# Reading a Helical Binder's Interface, One Edit at a Time

## The target and its site

The target is a stress responsive protein from Pseudomonadota; the sequence here may be one domain of it.

Target sequence: MILHIVLFTFKDGYSWQSPAALTAEAKSKDHPSHIQEIIAWMTGRNISDRDIAADFAVAGVFTDQAALQRYRVDPDHHVGATLWAKIATWQIIDIDLSADSCGVEGFHALMAVDSDSQD

The site combines a helical surface with a few strand residues. The target's helices supply His34, Tyr71, Arg72, Val73, Pro75, His77, His78, Val79, Ala81, Thr82, Leu83, Ala85 and Lys86; its strands supply His4, Val6, Phe8, Trp90 and Ile92. Much of this is nonpolar, with positive charge at Arg72 and Lys86.

The binder is a 90-residue helical miniprotein.

Starting binder sequence: SEEEKTERLIELLEIALERIKEYESEIAAEAYEAAEELKEALENGEDIDDVLIDFVTLYAAVYRDMGPGILLTSEEYQELFRLALGDDVP

Folding the sequences together gives this model.
């Protein structure tokens, strides 16, 4: 299983006050409704006041590299990519959750508790 | 070159316009307008950010409602997307 994480940073002149940012966020939140390859999904706005902080994060879980590639070229994902490209830059990381160097035990337990309590 | 990329983008949009005009639905009419506006902006050397968003949005809607290959094949669309925004998607 692969964990795909994206950190977005607004370009100059954009913020959460920008209608374009709200539209991009809403599309990112909507991707699981349209992209079957997404096994698990999370988005969130930054709360840090540090200069090194990004502004928004997306995290998705995919079965394998082939599923992630199908997600990457999905027309719905392209809508989100185009919306973000206007207003932000980003960095990505893809993590193999089955690798010996990957510590996932605490992550799964944390997400199960938070997910159950949020409605 | 940037000129060659622009010429290829316009060519792909012309293919899409020719295909979609055979369809009479409201979404097909919206996609026709979006493709035409993006093509015009490219021809005039104008900023394409908003018209590209519109086209990509209507492509996804047509793909979902009518299937692949109505505007462009998946390969043609991936080429258009790569030429317009590059390979570095989030």
């Amino acid at each position: 299983m692969i964990l795909h994480i994206v950190l977005f940073t607004f370009k100059d002149g954009y913020s959460w006050q920008s209608p374009a940012a709200l539209t991009a966020e809403a599309k990112s939140k909507d991707h699981p409704s349209h992209i079957q390859e997404i096994i698990a999904w999370m988005t969130g706005r930054n709360i840090s006041d540090r200069d090194i902080a990004a502004d928004f994060a997306v995290a998705g879980v995919f079965t394998d590299q082939a599923a992630l590639q199908r997600y990457r070229v999905d027309p719905d994902h392209h809508v989100g990519a185009t919306l973000w490209a206007k207003i932000a830059t980003w960095q990505i990381i893809d993590i193999d959750l089955s690798a010996d160097s990957c510590g996932v035990e605490g992550f799964h337990a944390l997400m199960a508790v938070d997910s159950d309590s949020q409605d | 070159s940037e000129e060659e990329k622009t010429e290829r983008l316009i060519e792909l949009l012309e293919i899409a316009l020719e295909r979609i005009k055979e369809y009479e639905s409201e979404i097909a009419a919206e996609a026709y307008e979006a493709a035409e506006e993006l093509k015009e902006a490219l021809e005039n050397g104008e900023d394409i950010d908003d018209v590209l968003i519109d086209f990509v949005t209507l492509y996804a809607a047509v793909y979902r409602d009518m299937g692949p290959g109505i505007l462009l094949t998946s390969e043609e669309y991936q080429e258009l997307f790569r030429l317009a925004l590059g390979d570095d998607v989030p």

Its helix 3 runs past target residues from Lys86 to Pro75, helix 4 covers the area around His78 and Thr82, and the C-terminal tail reaches Trp90. The starting design is the first "current lead", and each mutant is compared with the lead of its moment.

Structures and outcomes alike are computed: a structure prediction model's view of the interface, not a laboratory assay, decides each result.

## Ala60Asn

I'd welcome your opinion on whether Ala60Asn pushes the affinity of the binder up or down. Ala60 sits on binder helix 3, where its small side chain rests against target Pro75.

Result: Neither direction, it seems; predicted affinity is about the same, and the current lead stays. Asn60 still meets Pro75, adds contacts with the target's Asp76 and Val79, and hydrogen-bonds to both the backbone and side chain of Asp76. Perhaps these polar gains are offset by the cost of taking water away from polar groups.

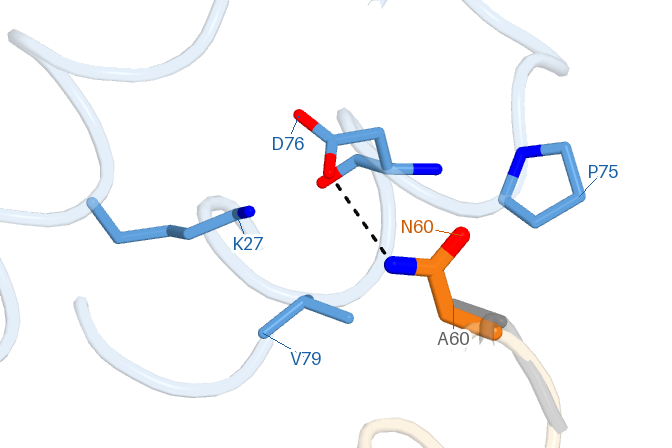
Close-up of Ala60Asn, with the old side chain gray, the new one orange and target residues Lys27, Pro75, Asp76 and Val79 blue. These views use one predicted model apiece and draw its polar contacts as dashes; the discussion ignores those that don't recur across predictions.

## Thr57Val/Ala60Leu

Rate Thr57Val/Ala60Leu as a modification to the binder's binding. Both residues are on binder helix 3. Thr57 has only marginal contact with target Val79, while Ala60 lies against target Pro75.

Result: Harmful, most likely; the mutant is predicted to bind less well, and the current lead stays. Yet the contacts grow: Val57 now rests firmly on Val79, and Leu60 reaches Pro75, Asp76 and Val79. The contacts do not explain the loss, and the pair does not show which edit is responsible.

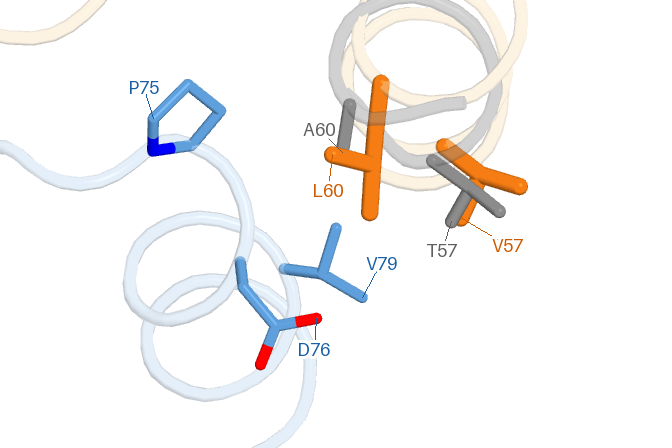
Close-up of Ala60Leu and Thr57Val, with target residues Pro75, Asp76 and Val79.

## Val56Thr/Ala60Ser

If you have time, could you check for me whether Val56Thr/Ala60Ser gives the target a stronger partner than the current lead? Val56, on binder helix 3, touches target His78 and Val79; Ala60 touches target Pro75.

Result: No, an equivalent one, by prediction, so the lead is unchanged. Thr56 keeps Val79, gives up His78, and gains contact and a hydrogen bond with the target's Thr82. Ser60 stays against Pro75. Nearby, binder Phe81 now meets Thr82 and binder Leu85 meets target Ala81. The new hydrogen bond may compensate for the lost His78 contact.

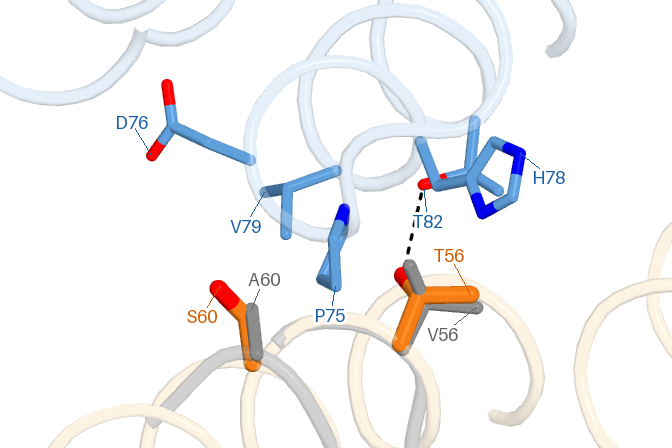
Close-up of Val56Thr and Ala60Ser, with target residues Pro75, Asp76, His78, Val79 and Thr82.

## Leu85Met

Does Leu85Met push the affinity of the binder up or down? Leu85, on binder helix 4, sits against Thr82 and Ala85 of the target.

Result: Neither, it seems; the two are predicted to bind about equally, and the lead remains. Met85 touches the same two target residues. Leucine and methionine are both nonpolar and similar in size, which probably makes this a like-for-like exchange.

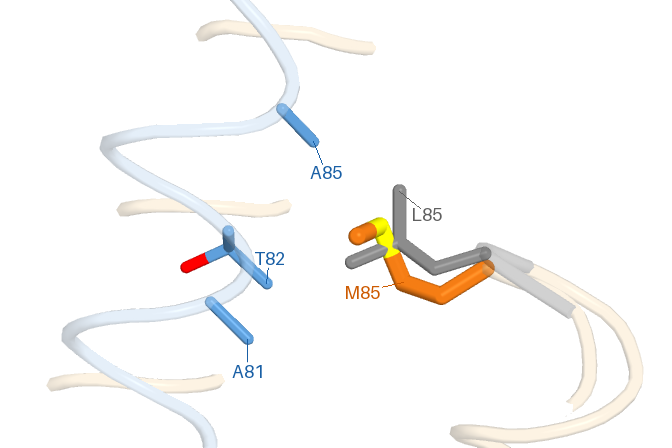
Close-up of Leu85Met, with target residues Ala81, Thr82 and Ala85.

## Leu52Phe

How would you rate Leu52Phe as a modification to the binder's binding? Leu52 is on binder helix 3 and rests on target Thr82.

Result: Neutral, most likely; no clear change is predicted, and the lead stays. Phe52 also rests on Thr82. The aromatic ring is larger but still nonpolar, and it finds no additional target residue, which fits an unchanged prediction.

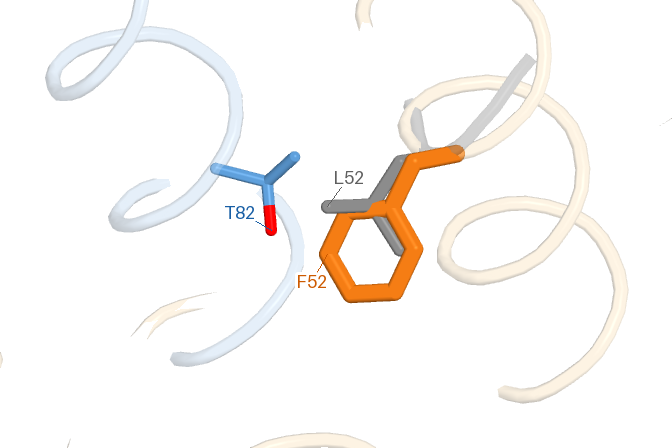
Close-up of Leu52Phe, with target residue Thr82.

## Asp50Gln/Gln78Met

Could you check whether Asp50Gln/Gln78Met makes a stronger partner for the target than the current lead? Asp50, on binder helix 3, forms a salt bridge with target Lys86. Gln78, on binder helix 4, lies against target Val73.

Result: No, a weaker one, by prediction; the lead is kept. Gln50 has no charge and retains only slight contact with Lys86. Met78 holds Val73 and adds His78. Losing the charge pairing is a plausible cause, but the two edits are not tested separately.

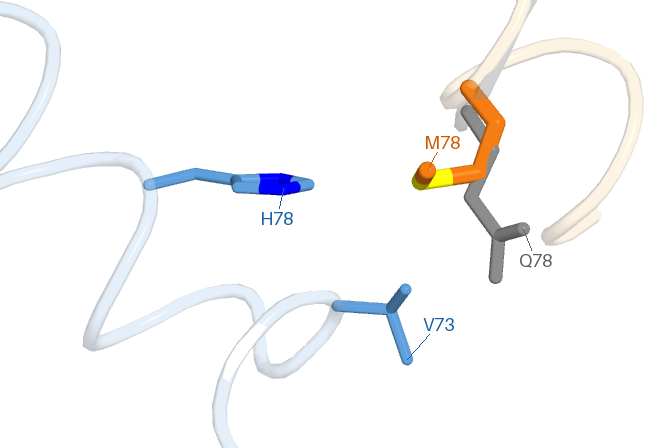
Close-up of Gln78Met, with target residues Val73 and His78.

## Tyr77Asn/Val89Leu

Up or down: which way does Tyr77Asn/Val89Leu push the binder's affinity? Tyr77, on binder helix 4, covers target His78. Val89, in the C-terminal loop, touches target Arg72, His77 and Ala81.

Result: Up, by prediction, and this mutant becomes the current lead. Asn77 hydrogen-bonds to His78, while Leu89 touches only Arg72. The tail also changes: the backbone of binder Asp88 hydrogen-bonds to target Trp90, and binder Pro90 now rests on His77. These new polar contacts may help, though the pair leaves the credit shared.

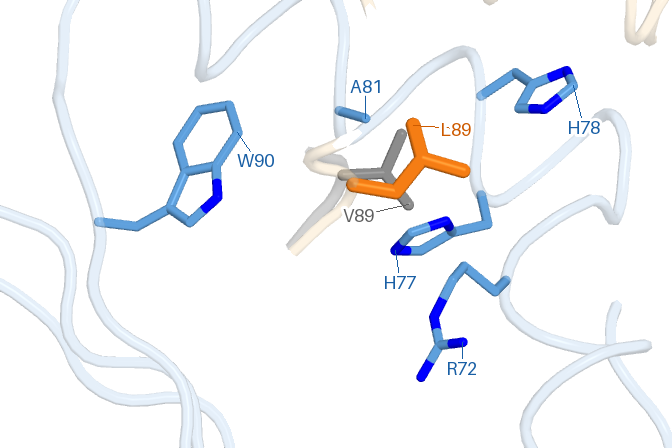
Close-up of Val89Leu, with target residues Arg72, His77, His78, Ala81 and Trp90.

## Val56Ile/Ala60Val

Rate Val56Ile/Ala60Val as a change to the new lead's binding. On binder helix 3, Val56 touches target His78 and Val79, and Ala60 touches Pro75.

Result: Harmful, most likely, and by a wide margin in the prediction; the lead stays. Ile56 adds Thr82 and Val60 adds Val79. Binder Ile53, Arg64 and Leu85 also pick up Lys86, Asp76 and His78, respectively. But binder Tyr59 loses Pro75, Gln78 loses Val73, and Asn77 loses its hydrogen bond to His78. The extra bulk may disturb the fit of both helices; which edit matters more is unknown.

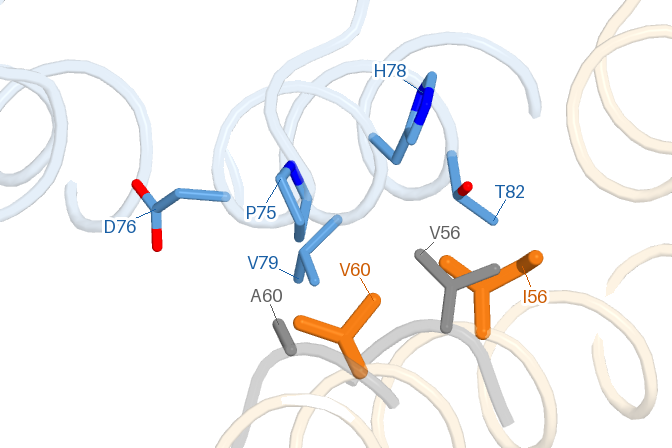
Close-up of Val56Ile and Ala60Val, with target residues Pro75, Asp76, His78, Val79 and Thr82.

## Leu85Glu

Does Leu85Glu give the target a stronger partner than the current lead? Leu85, on binder helix 4, again contacts target Thr82 and Ala85.

Result: No, a much weaker one is predicted, and the lead stays. Glu85 still touches Thr82 but loses Ala85. With only one edit, the effect belongs to this position. The likely reason is that a negatively charged side chain is a poor replacement for a nonpolar one here.

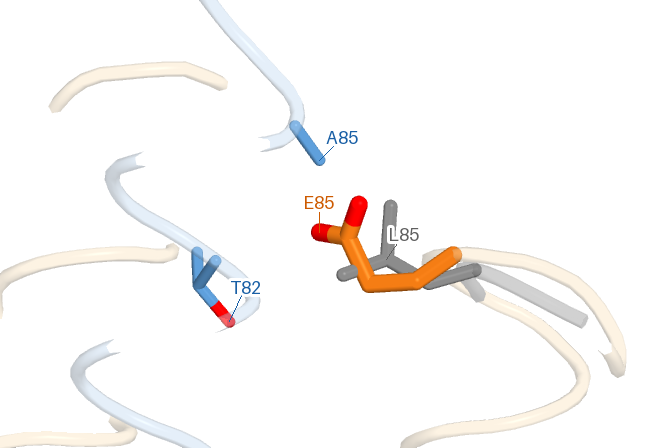
Close-up of Leu85Glu, with target residues Thr82 and Ala85.

## Phe81Ile

I'd like your opinion on Phe81Ile: does it send the binder's affinity up or down? Phe81 is on binder helix 4, with its aromatic ring against target His78.

Result: Up, by prediction, so this mutant becomes the current lead, carrying Asn77, Ile81 and Leu89. Ile81 keeps the His78 contact, and neighboring binder Leu85 now reaches target Ala81. A smaller nonpolar side chain may leave more room for its neighbors to settle.

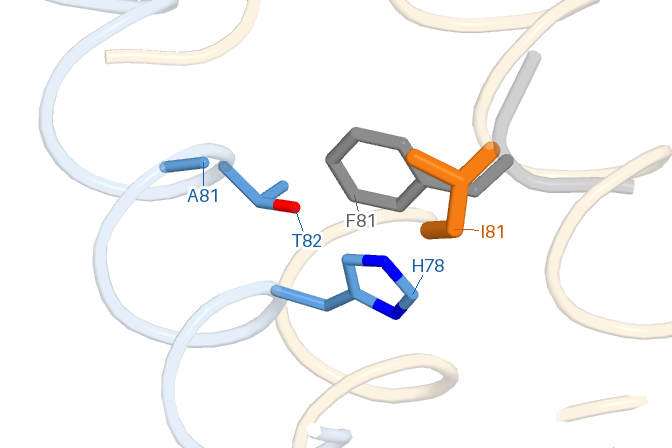
Close-up of Phe81Ile, with target residues His78, Ala81 and Thr82.

## Ala60Lys/Leu89Tyr

What rating would you give Ala60Lys/Leu89Tyr as a modification to the binder's binding? Ala60 meets target Pro75 from binder helix 3, and Leu89 meets target Arg72 from the C-terminal loop.

Result: Harmful, most likely, with a large predicted drop; the lead is retained. The model does not settle on a reliable placement for this mutant, so its new contacts cannot be read. Both edits bring in larger side chains with polar groups, but nothing here shows which one does the damage.

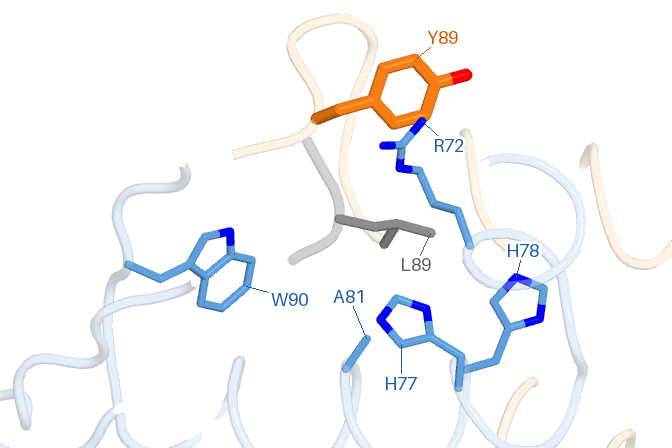
Close-up of Leu89Tyr, with the mutant laid onto the earlier design's pose and target residues Arg72, His77, His78, Ala81 and Trp90.

## Ile81Asn

Is the Ile81Asn mutant a stronger partner for the target than the current lead? Ile81, on binder helix 4, makes nonpolar contact with target His78.

Result: No, a weaker one, by prediction; Ile81 stays in the lead. Asn81 still touches His78 and even hydrogen-bonds to it, while binder Val56 gains Thr82. The likely reading is that this hydrogen bond does not repay the loss of a nonpolar side chain.

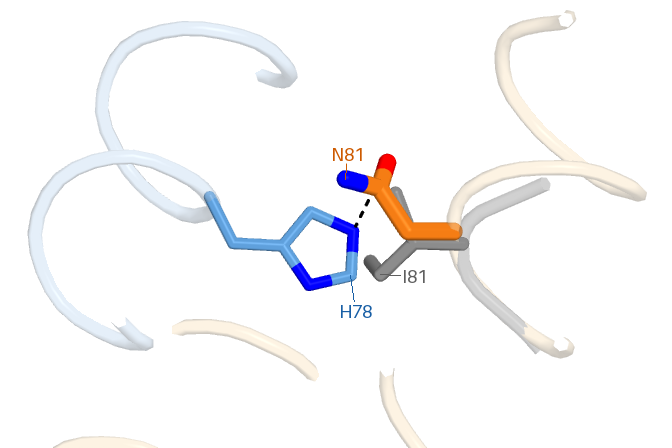
Close-up of Ile81Asn, with target residue His78.

## Leu85Tyr

Would you say Leu85Tyr pushes the affinity of the binder up or down? In the current lead, Leu85 on helix 4 touches target Ala81 and Thr82.

Result: Down, and far down in the prediction; the lead stays. Tyr85 keeps Thr82 and trades Ala81 for Ala85. Binder Val56 gains Thr82, but binder Leu89 loses Arg72. The larger aromatic side chain, with its polar hydroxyl, probably fits this spot poorly.

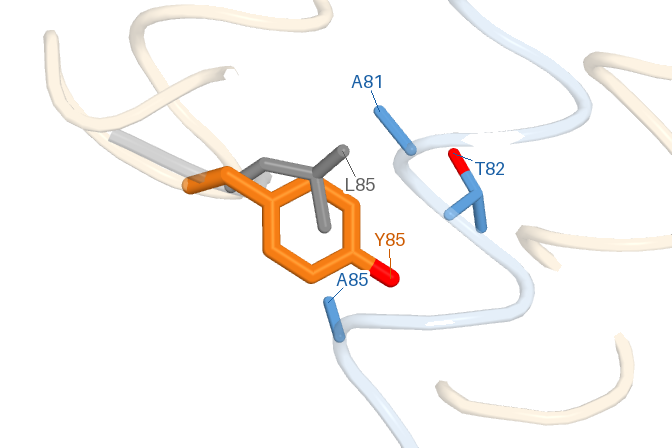
Close-up of Leu85Tyr, with target residues Ala81, Thr82 and Ala85.

## Glu22Lys/Leu58Ala

Rate Glu22Lys/Leu58Ala for its effect on the binder's binding. Glu22 is on binder helix 1 and Leu58 on helix 3; neither has a lasting contact with the target.

Result: Neutral, most likely; predicted binding is about the same, and the lead stays. Lys22 and Ala58 make no lasting target contact either. Distance from the interface is the simplest explanation, even with a charge reversal at position 22.

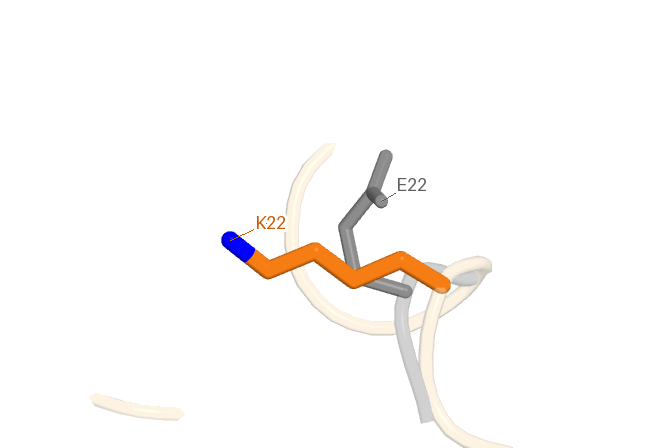
Close-up of Glu22Lys, with no target residue near enough to be drawn.

## Ile53Gln/Leu89Glu

Could Ile53Gln/Leu89Glu give the target a stronger partner than the current lead? Ile53, on binder helix 3, touches target Thr82, Leu83 and Lys86. Leu89, in the tail, touches target Arg72.

Result: No, a far weaker one is predicted, and the lead stays. Gln53 loses Lys86, and Glu89 has only faint contact with Arg72, His77, His78 and Trp90. Binder Asn77 loses its hydrogen bond to His78, and Pro90 loses His77. Replacing two nonpolar side chains with polar ones probably hurts, but their shares cannot be separated.

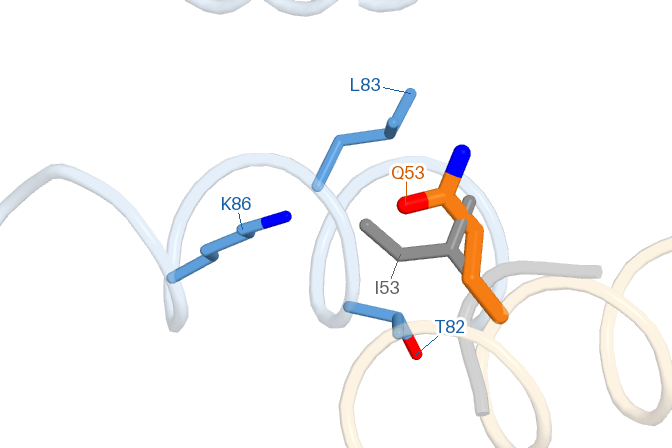
Close-up of Ile53Gln, with target residues Thr82, Leu83 and Lys86.

## Glu24Pro/Glu26Pro

Do you expect Glu24Pro/Glu26Pro to push the binder's affinity up or down? Glu24 is in a binder loop and Glu26 near the start of helix 2, both without lasting target contact.

Result: Neither direction, it seems; predicted affinity holds level, and the lead is unchanged. The prolines make no lasting target contact. Proline is often tolerated in loops and at the start of helices, which may be why the interface is undisturbed.

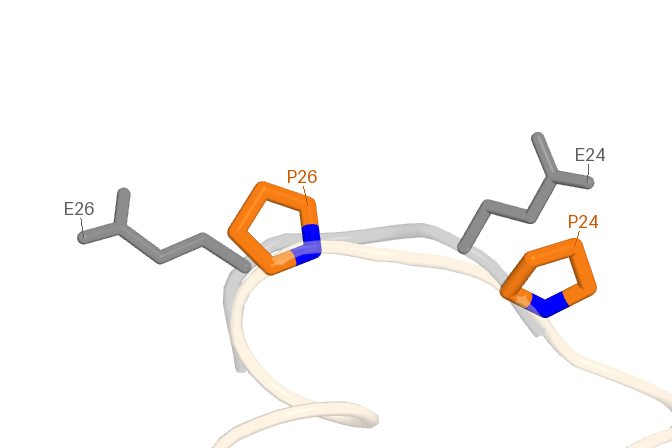
Close-up of Glu24Pro and Glu26Pro, with no target residue near enough to be drawn.

## The overall best design

The best design is the starting binder with Tyr77Asn, Phe81Ile and Val89Leu. It is predicted to bind far better than the start.

Final binder sequence: SEEEKTERLIELLEIALERIKEYESEIAAEAYEAAEELKEALENGEDIDDVLIDFVTLYAAVYRDMGPGILLTSEENQELIRLALGDDLP

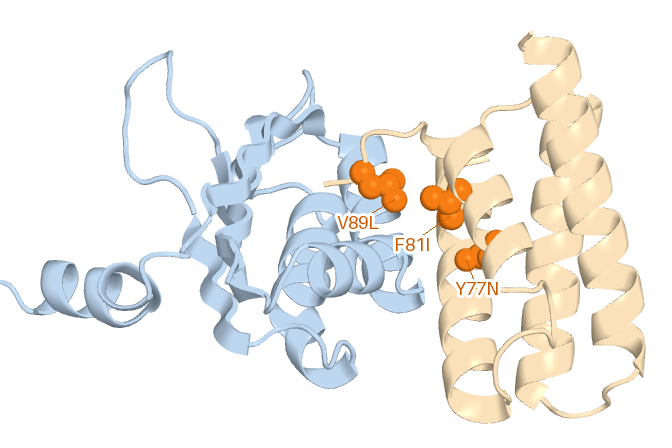
The whole final complex, with the target pale blue, the binder pale orange and the side chains that differ from the start shown as orange spheres.

## What this target wants from a binder

On helix 4, the predictions favor a nonpolar side chain of moderate size at position 85, facing target Ala81 and Thr82. Leucine and methionine are equivalent there, while glutamate and tyrosine are both strongly disfavored. Position 81, against target His78, favors isoleucine over phenylalanine or asparagine. Asparagine at 77 belongs to an improved pair, so its own contribution remains open.

On helix 3, position 60 faces target Pro75. Alanine and asparagine are equivalent, and serine is tolerated alongside Thr56. Leucine, valine and lysine appear only in losing pairs, so caution is sensible rather than a firm ban. Position 56 accepts valine, or threonine in that same neutral pair; isoleucine is doubtful. Position 52 takes leucine or phenylalanine against target Thr82. Keeping Ile53 nonpolar and Asp50 negative, opposite target Lys86, is favored, though both lessons rest on paired edits.

In the tail, Leu89 beside target Arg72 is the favored choice, again from pairs, with tyrosine and glutamate suspect. Pro90 reaches target Val6, Phe8, His77, Ala81 and Trp90, but is never varied, so its importance is inferred from contacts alone.

The broader lesson is that more contacts do not guarantee better predicted binding. The predictions favor well-fitted nonpolar side chains at the center, a matched charge at Lys86, and restraint with added bulk or misplaced polarity. The tested positions away from the interface leave more freedom.